# Fitting a nanobody to a YokE-like PH domain

How does a binder grip a surface where charged side chains crowd around a few oily ones? Burying hydrocarbon is favorable, but stripping water from a charge is costly unless a polar partner takes its place. This site on a YokE-like PH domain-containing protein from Bacteroidota poses that problem across helices and neighboring strands.

Target sequence: MINDLKKFLNEKQDLRAVEKTLKKINSLLILNEEVKYIVVQKKPAINWSPDCIVLTNKRIIFCRPRNFGLAMDVHGYNWKDVADCHIKEGIMRATFTMRTVRNRSNMMDYLPKNQARKLYQFAQEREGEMREFRRQRELEDKRATAGGGTVVNNAQTPNESS

Starting nanobody: QVQLVESGGGLVRPGGSLRLSCAASGSDFEFNSFGWYRQAPGKQRELVARIYVFDDPSYADSVKGRFTISRDNAKNAVYLQMNSLKPEDTAVYYCNANSYLGGYSEYWGQGTQVTVSS

Residues are numbered sequentially along each chain, not by an antibody scheme. All structures and binding outcomes here are computed rather than measured. Each candidate is compared with the parent sequence, the best design up to that point.

## 1. E30→A and Y100→L

Assume E30→A and Y100→L are introduced. Is binding predicted to drop?

Result: Yes, it is predicted to drop sharply. In the parent, binder Y100 in CDR3 rests against target Q121, Q124 and E125, and its backbone hydrogen-bonds to Q121. Binder E30 in CDR1 only grazes target N114 and K118. The candidate has no reliable pose. Losing the broad ring may be responsible, but the two mutations cannot be separated.

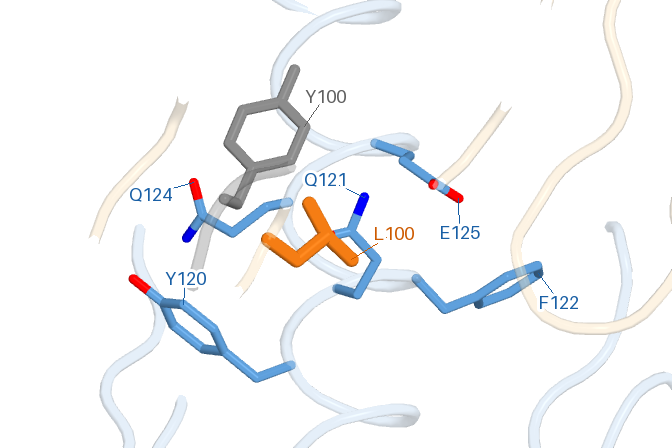
Y100→L on the parent's pose near target Q121, Q124 and E125, with the old side chain gray, the new one orange and target residues blue. In every panel, a dashed line is a polar contact in that particular model; a bond that most other predictions lack is treated as absent in the text.

## 2. F31→I

Is F31→I a gain or a loss for binding?

Result: Seemingly a loss, by prediction. Binder F31 in CDR1 lies against target N114, R117 and K118. With isoleucine, the model finds no convincing arrangement. A flat aromatic face can cover the long stems of arginine and lysine and attract their positive charges, which a branched aliphatic group probably does less well.

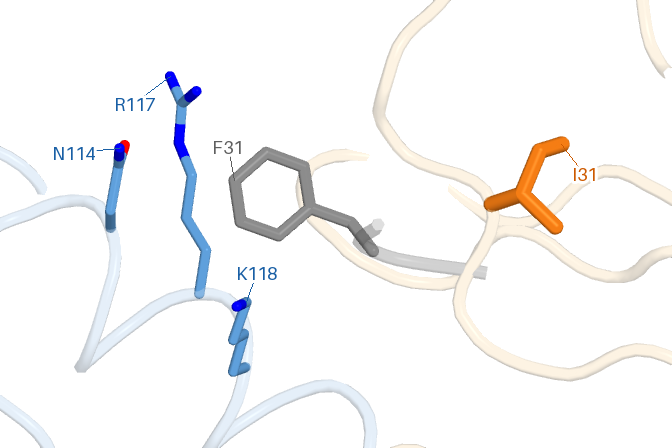
F31→I on the parent's pose, beside target N114, R117 and K118.

## 3. F31→G and S33→A

If F31→G and S33→A are the only differences from the parent sequence, does binding remain the same?

Result: No, it is expected to decrease. Glycine removes the ring beside target N114, R117 and K118, while alanine removes the hydroxyl with which binder S33 can hydrogen-bond to target E125. No dependable pose emerges, and either loss could contribute.

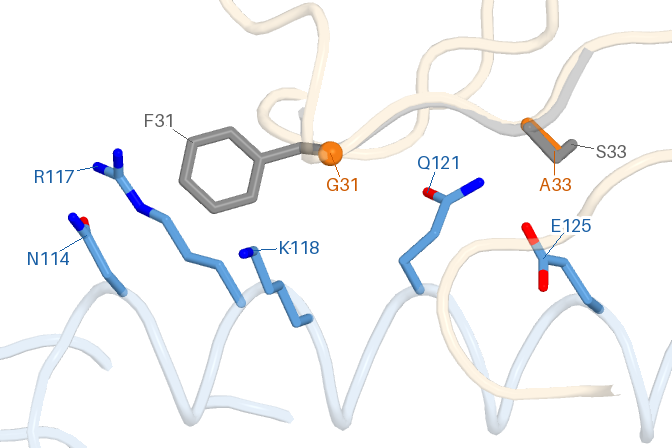
F31→G and S33→A on the parent's pose, with target N114, R117, K118 and E125.

## 4. F31→K and V53→W

What is the binding verdict on F31→K with V53→W?

Result: Unfavorable, with much weaker predicted binding. Binder V53 in CDR2 nestles against target K118, Q121 and F122, where tryptophan may be too bulky. Lysine at binder position 31 would bring a positive charge toward target R117 and K118. Both explanations are inferences, since the candidate does not dock convincingly.

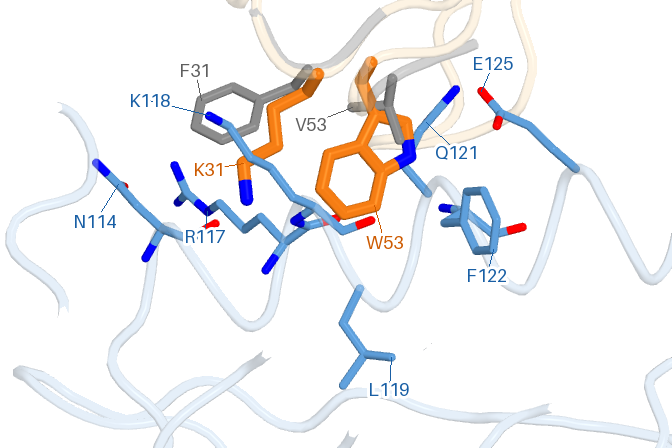
V53→W and F31→K on the parent's pose, among target R117, K118, Q121 and F122.

## 5. F31→W

What consequence does F31→W have for binding?

Result: Predicted binding becomes weaker. Tryptophan keeps an aromatic face for target N114, R117 and K118, yet the pose becomes uncertain. Together with the isoleucine result, this suggests that the spot selects for phenylalanine's size and shape as well as its chemistry.

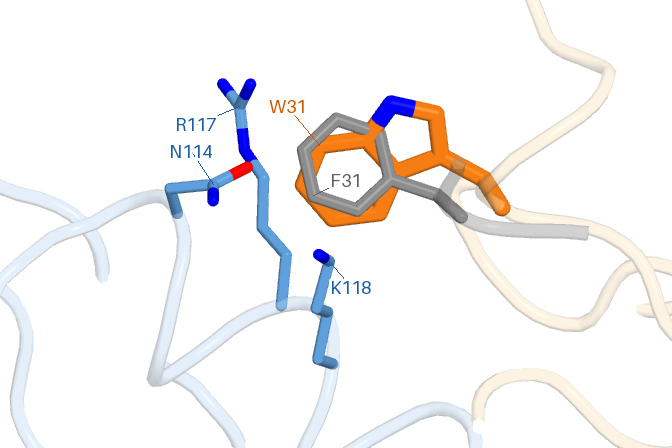
F31→W beside target N114, R117 and K118.

## 6. S58→L

Suppose S58→L is introduced. Is binding predicted to drop?

Result: Yes, a drop is predicted. Binder S58 in CDR2 has no consistent contact with the target, and the leucine candidate lacks a trustworthy pose. The contacts do not explain this outcome.

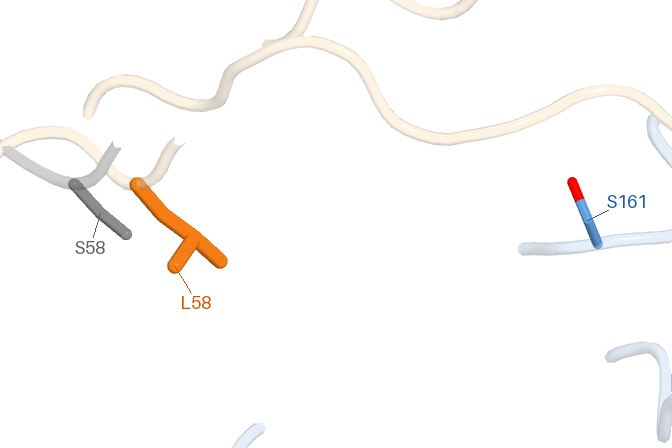
S58→L with target S161.

## 7. F54→L and S99→T

Do F54→L and S99→T amount to a gain or a loss?

Result: Apparently a gain in predicted binding. Binder F54 in CDR2 reaches target K36, Y37, L55, K118 and F122, whereas leucine keeps only Y37, K118 and F122. In CDR3, binder S99 merely brushes target Q121, but threonine hydrogen-bonds to it. Elsewhere, binder D56 leaves target K36, binder N98 loses its backbone hydrogen bond to target Q121, and binder Y100 stops packing against that glutamine.

A better fit may outweigh these lost contacts, though neither mutation can take the credit alone. Both carry forward into the parent sequence.

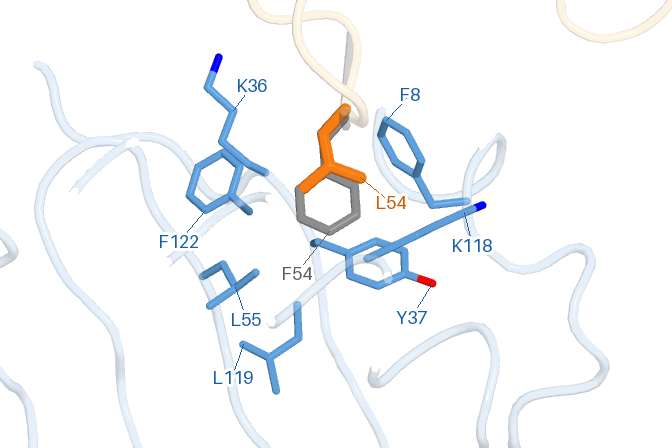
F54→L among target K36, Y37, L55, K118 and F122.

## 8. Y104→V

With Y104→V as the only difference, does binding stay the same?

Result: No, it is modelled to decrease. Binder Y104 in CDR3 makes only glancing contact with target E160. Valine has no lasting contact, and the binder shifts position. So small a lost contact is a poor explanation; the tyrosine may instead support its own loop.

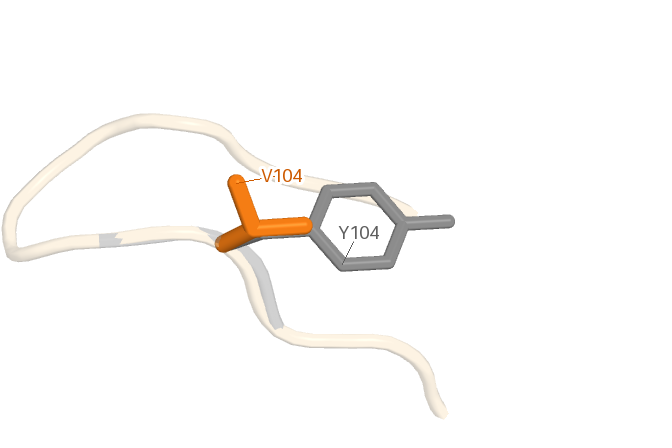
Y104→V, with the old binder laid onto the new pose and no target residue near enough to draw.

## 9. L54→H and Y100→W

What is the verdict on L54→H with Y100→W?

Result: Unfavorable, as computed binding is far weaker. Histidine puts a polar ring where binder L54 meets target Y37, K118 and F122. Tryptophan enlarges binder Y100, which sits against target Q124 and E125 with its backbone bonded to Q121. No credible pose remains, so polarity, crowding or both could be at work.

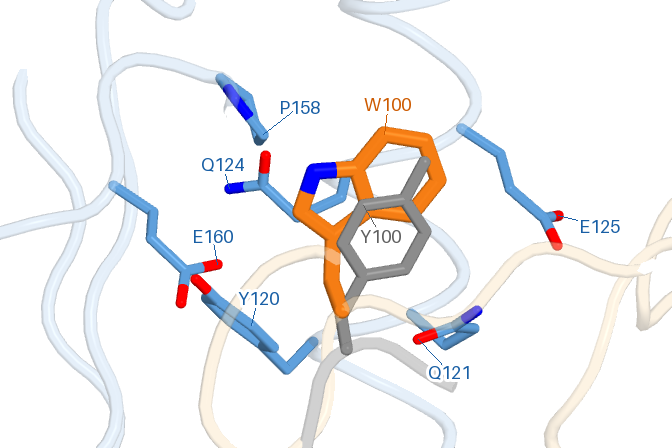
Y100→W near target Y120, Q121, Q124 and E125.

## 10. D28→Y and V53→Q

What do D28→Y and V53→Q do to binding?

Result: It is predicted to become much weaker. Binder D28 in CDR1 sits at the fringe of target R117, while binder V53 presses against target K118 and Q121. The candidate's placement is unresolved. Both replacements of V53 are larger than valine and accompany steep losses, hinting at limited room, but neither is tested alone.

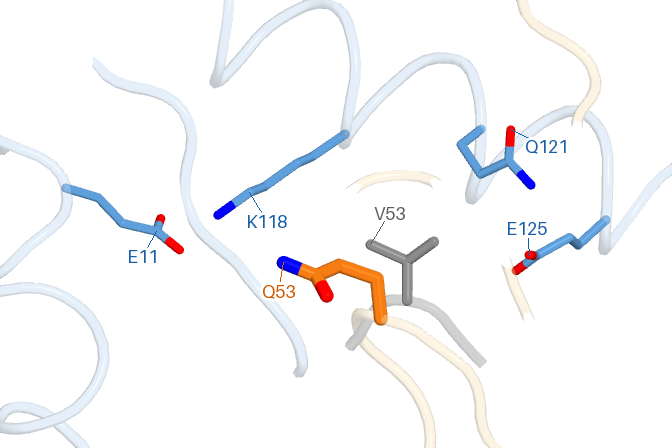
V53→Q with target E11, K118, Q121 and E125.

## 11. S33→G and Y52→F

Assume S33→G and Y52→F are introduced. Is binding predicted to drop?

Result: No, it is predicted to stay about level, and the parent sequence is kept. Each mutation removes a hydroxyl. Binder position 33 loses its hydrogen bond to target E125 and now just skims Q121 and E125. In CDR2, binder position 52 still lies against target E125 but trades its hydrogen bond to E129 for packing. Binder T99 also loses its bond to target Q121. These hydrogen bonds may add little, perhaps because water serves the same groups nearly as well.

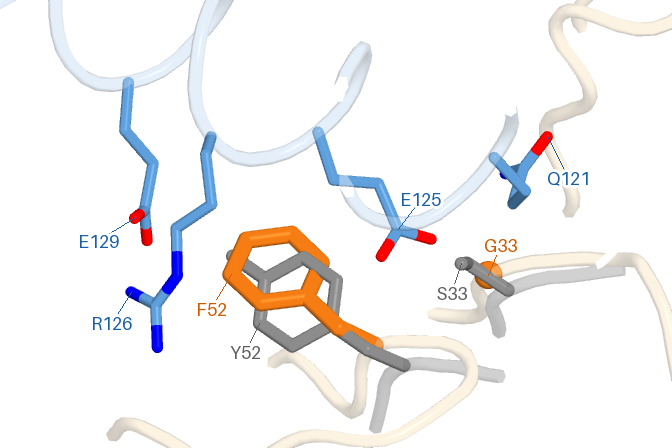
Y52→F and S33→G near target Q121, E125, R126 and E129.

## 12. Y104→L

Would you call Y104→L a gain or a loss?

Result: Seemingly a loss in the model. Like valine, leucine gives up the faint touch between binder Y104 and target E160 and finds no regular partner. Two aliphatic replacements now fare worse than tyrosine, for reasons the interface contacts leave unclear.

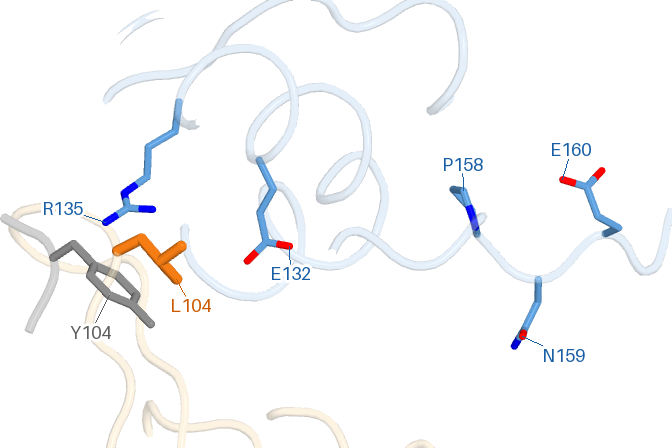
Y104→L with target E132, R135 and E160.

## 13. F31→Y and L54→F

If only F31→Y and L54→F are made, does binding remain the same?

Result: No, a decrease is expected. Binder Y31 retains the contacts with target N114, R117 and K118. Restoring binder F54 adds target K36 and L55 to Y37, K118 and F122. More contact therefore need not mean better predicted binding. The added hydroxyl or the larger side chain at 54 may fit poorly, but this pair cannot show which.

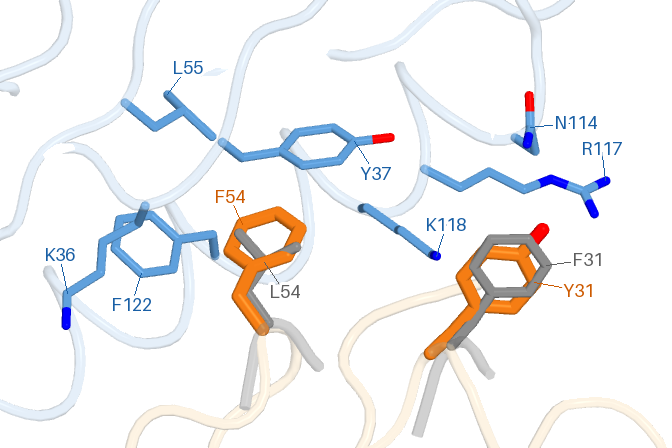
L54→F and F31→Y among target K36, Y37, L55, N114, R117, K118 and F122.

## 14. Y52→G

What is the binding verdict on Y52→G?

Result: Favorable, with stronger predicted binding, so G52 joins the parent sequence. Binder Y52 leans on target E125 and hydrogen-bonds to E129, whereas glycine scarcely reaches E125. The binder repositions, bringing its L54 against target K36 and its D56 close to the like charge of target E125.

Since phenylalanine brought no gain in its paired candidate, the ring itself may obstruct a better seating. Glycine's backbone freedom could also help.

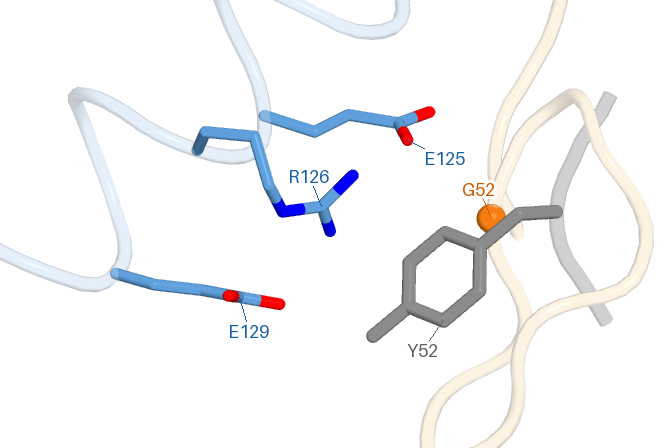
Y52→G beside target E125, R126 and E129.

## 15. N32→Y, S58→T and L101→I

What consequence do N32→Y, S58→T and L101→I have together?

Result: Computed binding becomes stronger, and all three enter the parent sequence. Binder position 32 in CDR1 grazes target Q121 both before and after. Binder T58 gains a light touch on target E129. In CDR3, binder I101 keeps leucine's contact with target R117 but loses Y120. The pose moves again. These modest contact changes neither explain the gain nor single out one mutation.

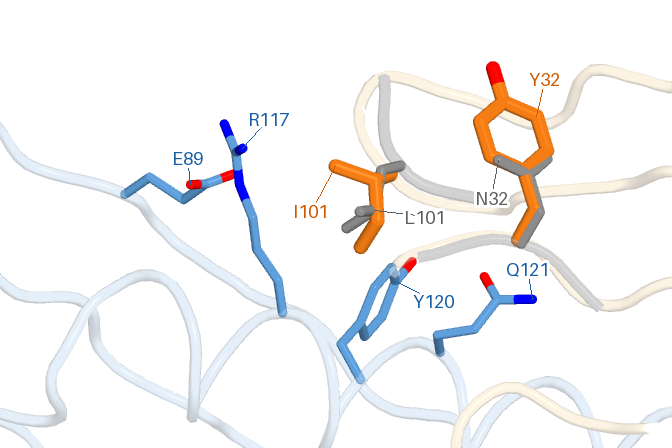
L101→I and N32→Y near target E89, R117, Y120 and Q121.

## 16. Y32→F

Suppose Y32→F is introduced. Is binding predicted to drop?

Result: No, it is predicted to hold roughly steady, and Y32 stays. Either ring at binder position 32 makes only marginal contact with target Q121, so the hydroxyl appears dispensable.

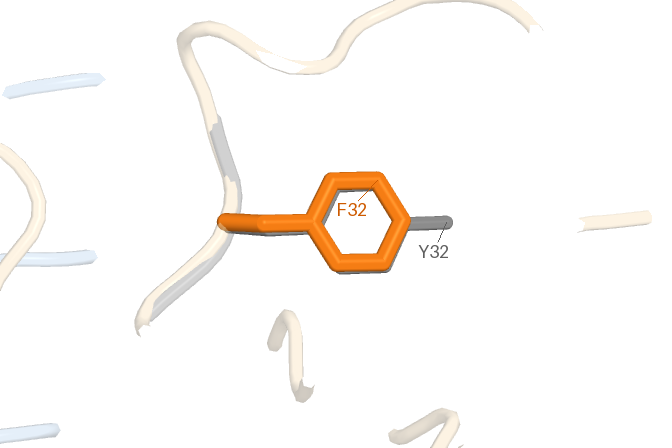
Y32→F, with no target residue near enough to draw.

## What this target wants from a binder

The best design is candidate 15, carrying N32→Y, Y52→G, F54→L, S58→T, S99→T and L101→I. Its interface is modelled with confidence, and its predicted binding is far better than that of the starting nanobody.

Final sequence: QVQLVESGGGLVRPGGSLRLSCAASGSDFEFYSFGWYRQAPGKQRELVARIGVLDDPTYADSVKGRFTISRDNAKNAVYLQMNSLKPEDTAVYYCNANTYIGGYSEYWGQGTQVTVSS

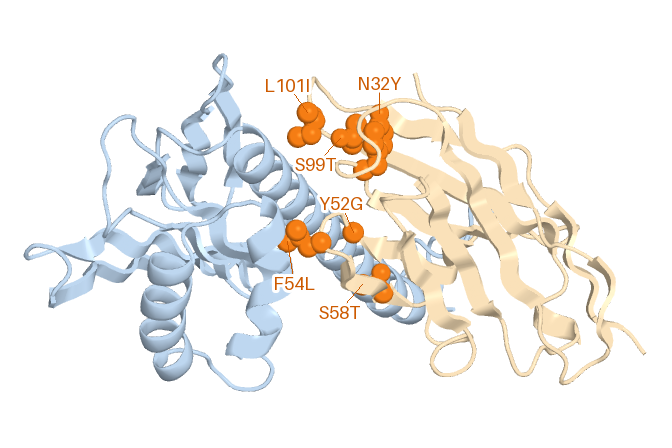
The final complex, with the target pale blue, the binder pale orange and side chains that differ from the start as orange spheres.

The predictions favor nonpolar side chains of well-matched size at the center. Binder F31 covers target N114, R117 and K118. Compact binder V53 meets target Q121, F122 and E125, with a backbone hydrogen bond to E125, and binder L54 lies against target K36, Y37, K118 and F122. In CDR3, binder Y100 packs against target Y120 and Q124, and I101 against target R117. The preferences at 53, 54, 100 and 101 rest on combined mutations and are less certain.

Polar groups complete the modelled interface. Binder T99 and the backbone of Y100 hydrogen-bond to target Q121. Binder E30 and D56 form salt bridges with target K118 and R126, respectively, although each also sits near a like charge, target E11 or E125.

On the binder, the predictions favor glycine at 52 and keeping Y104. They argue against replacing F31, enlarging V53, making 54 polar, swapping out Y100 or placing leucine at 58. Throughout, they appear to reward how well the loops fit more than how many contacts they make.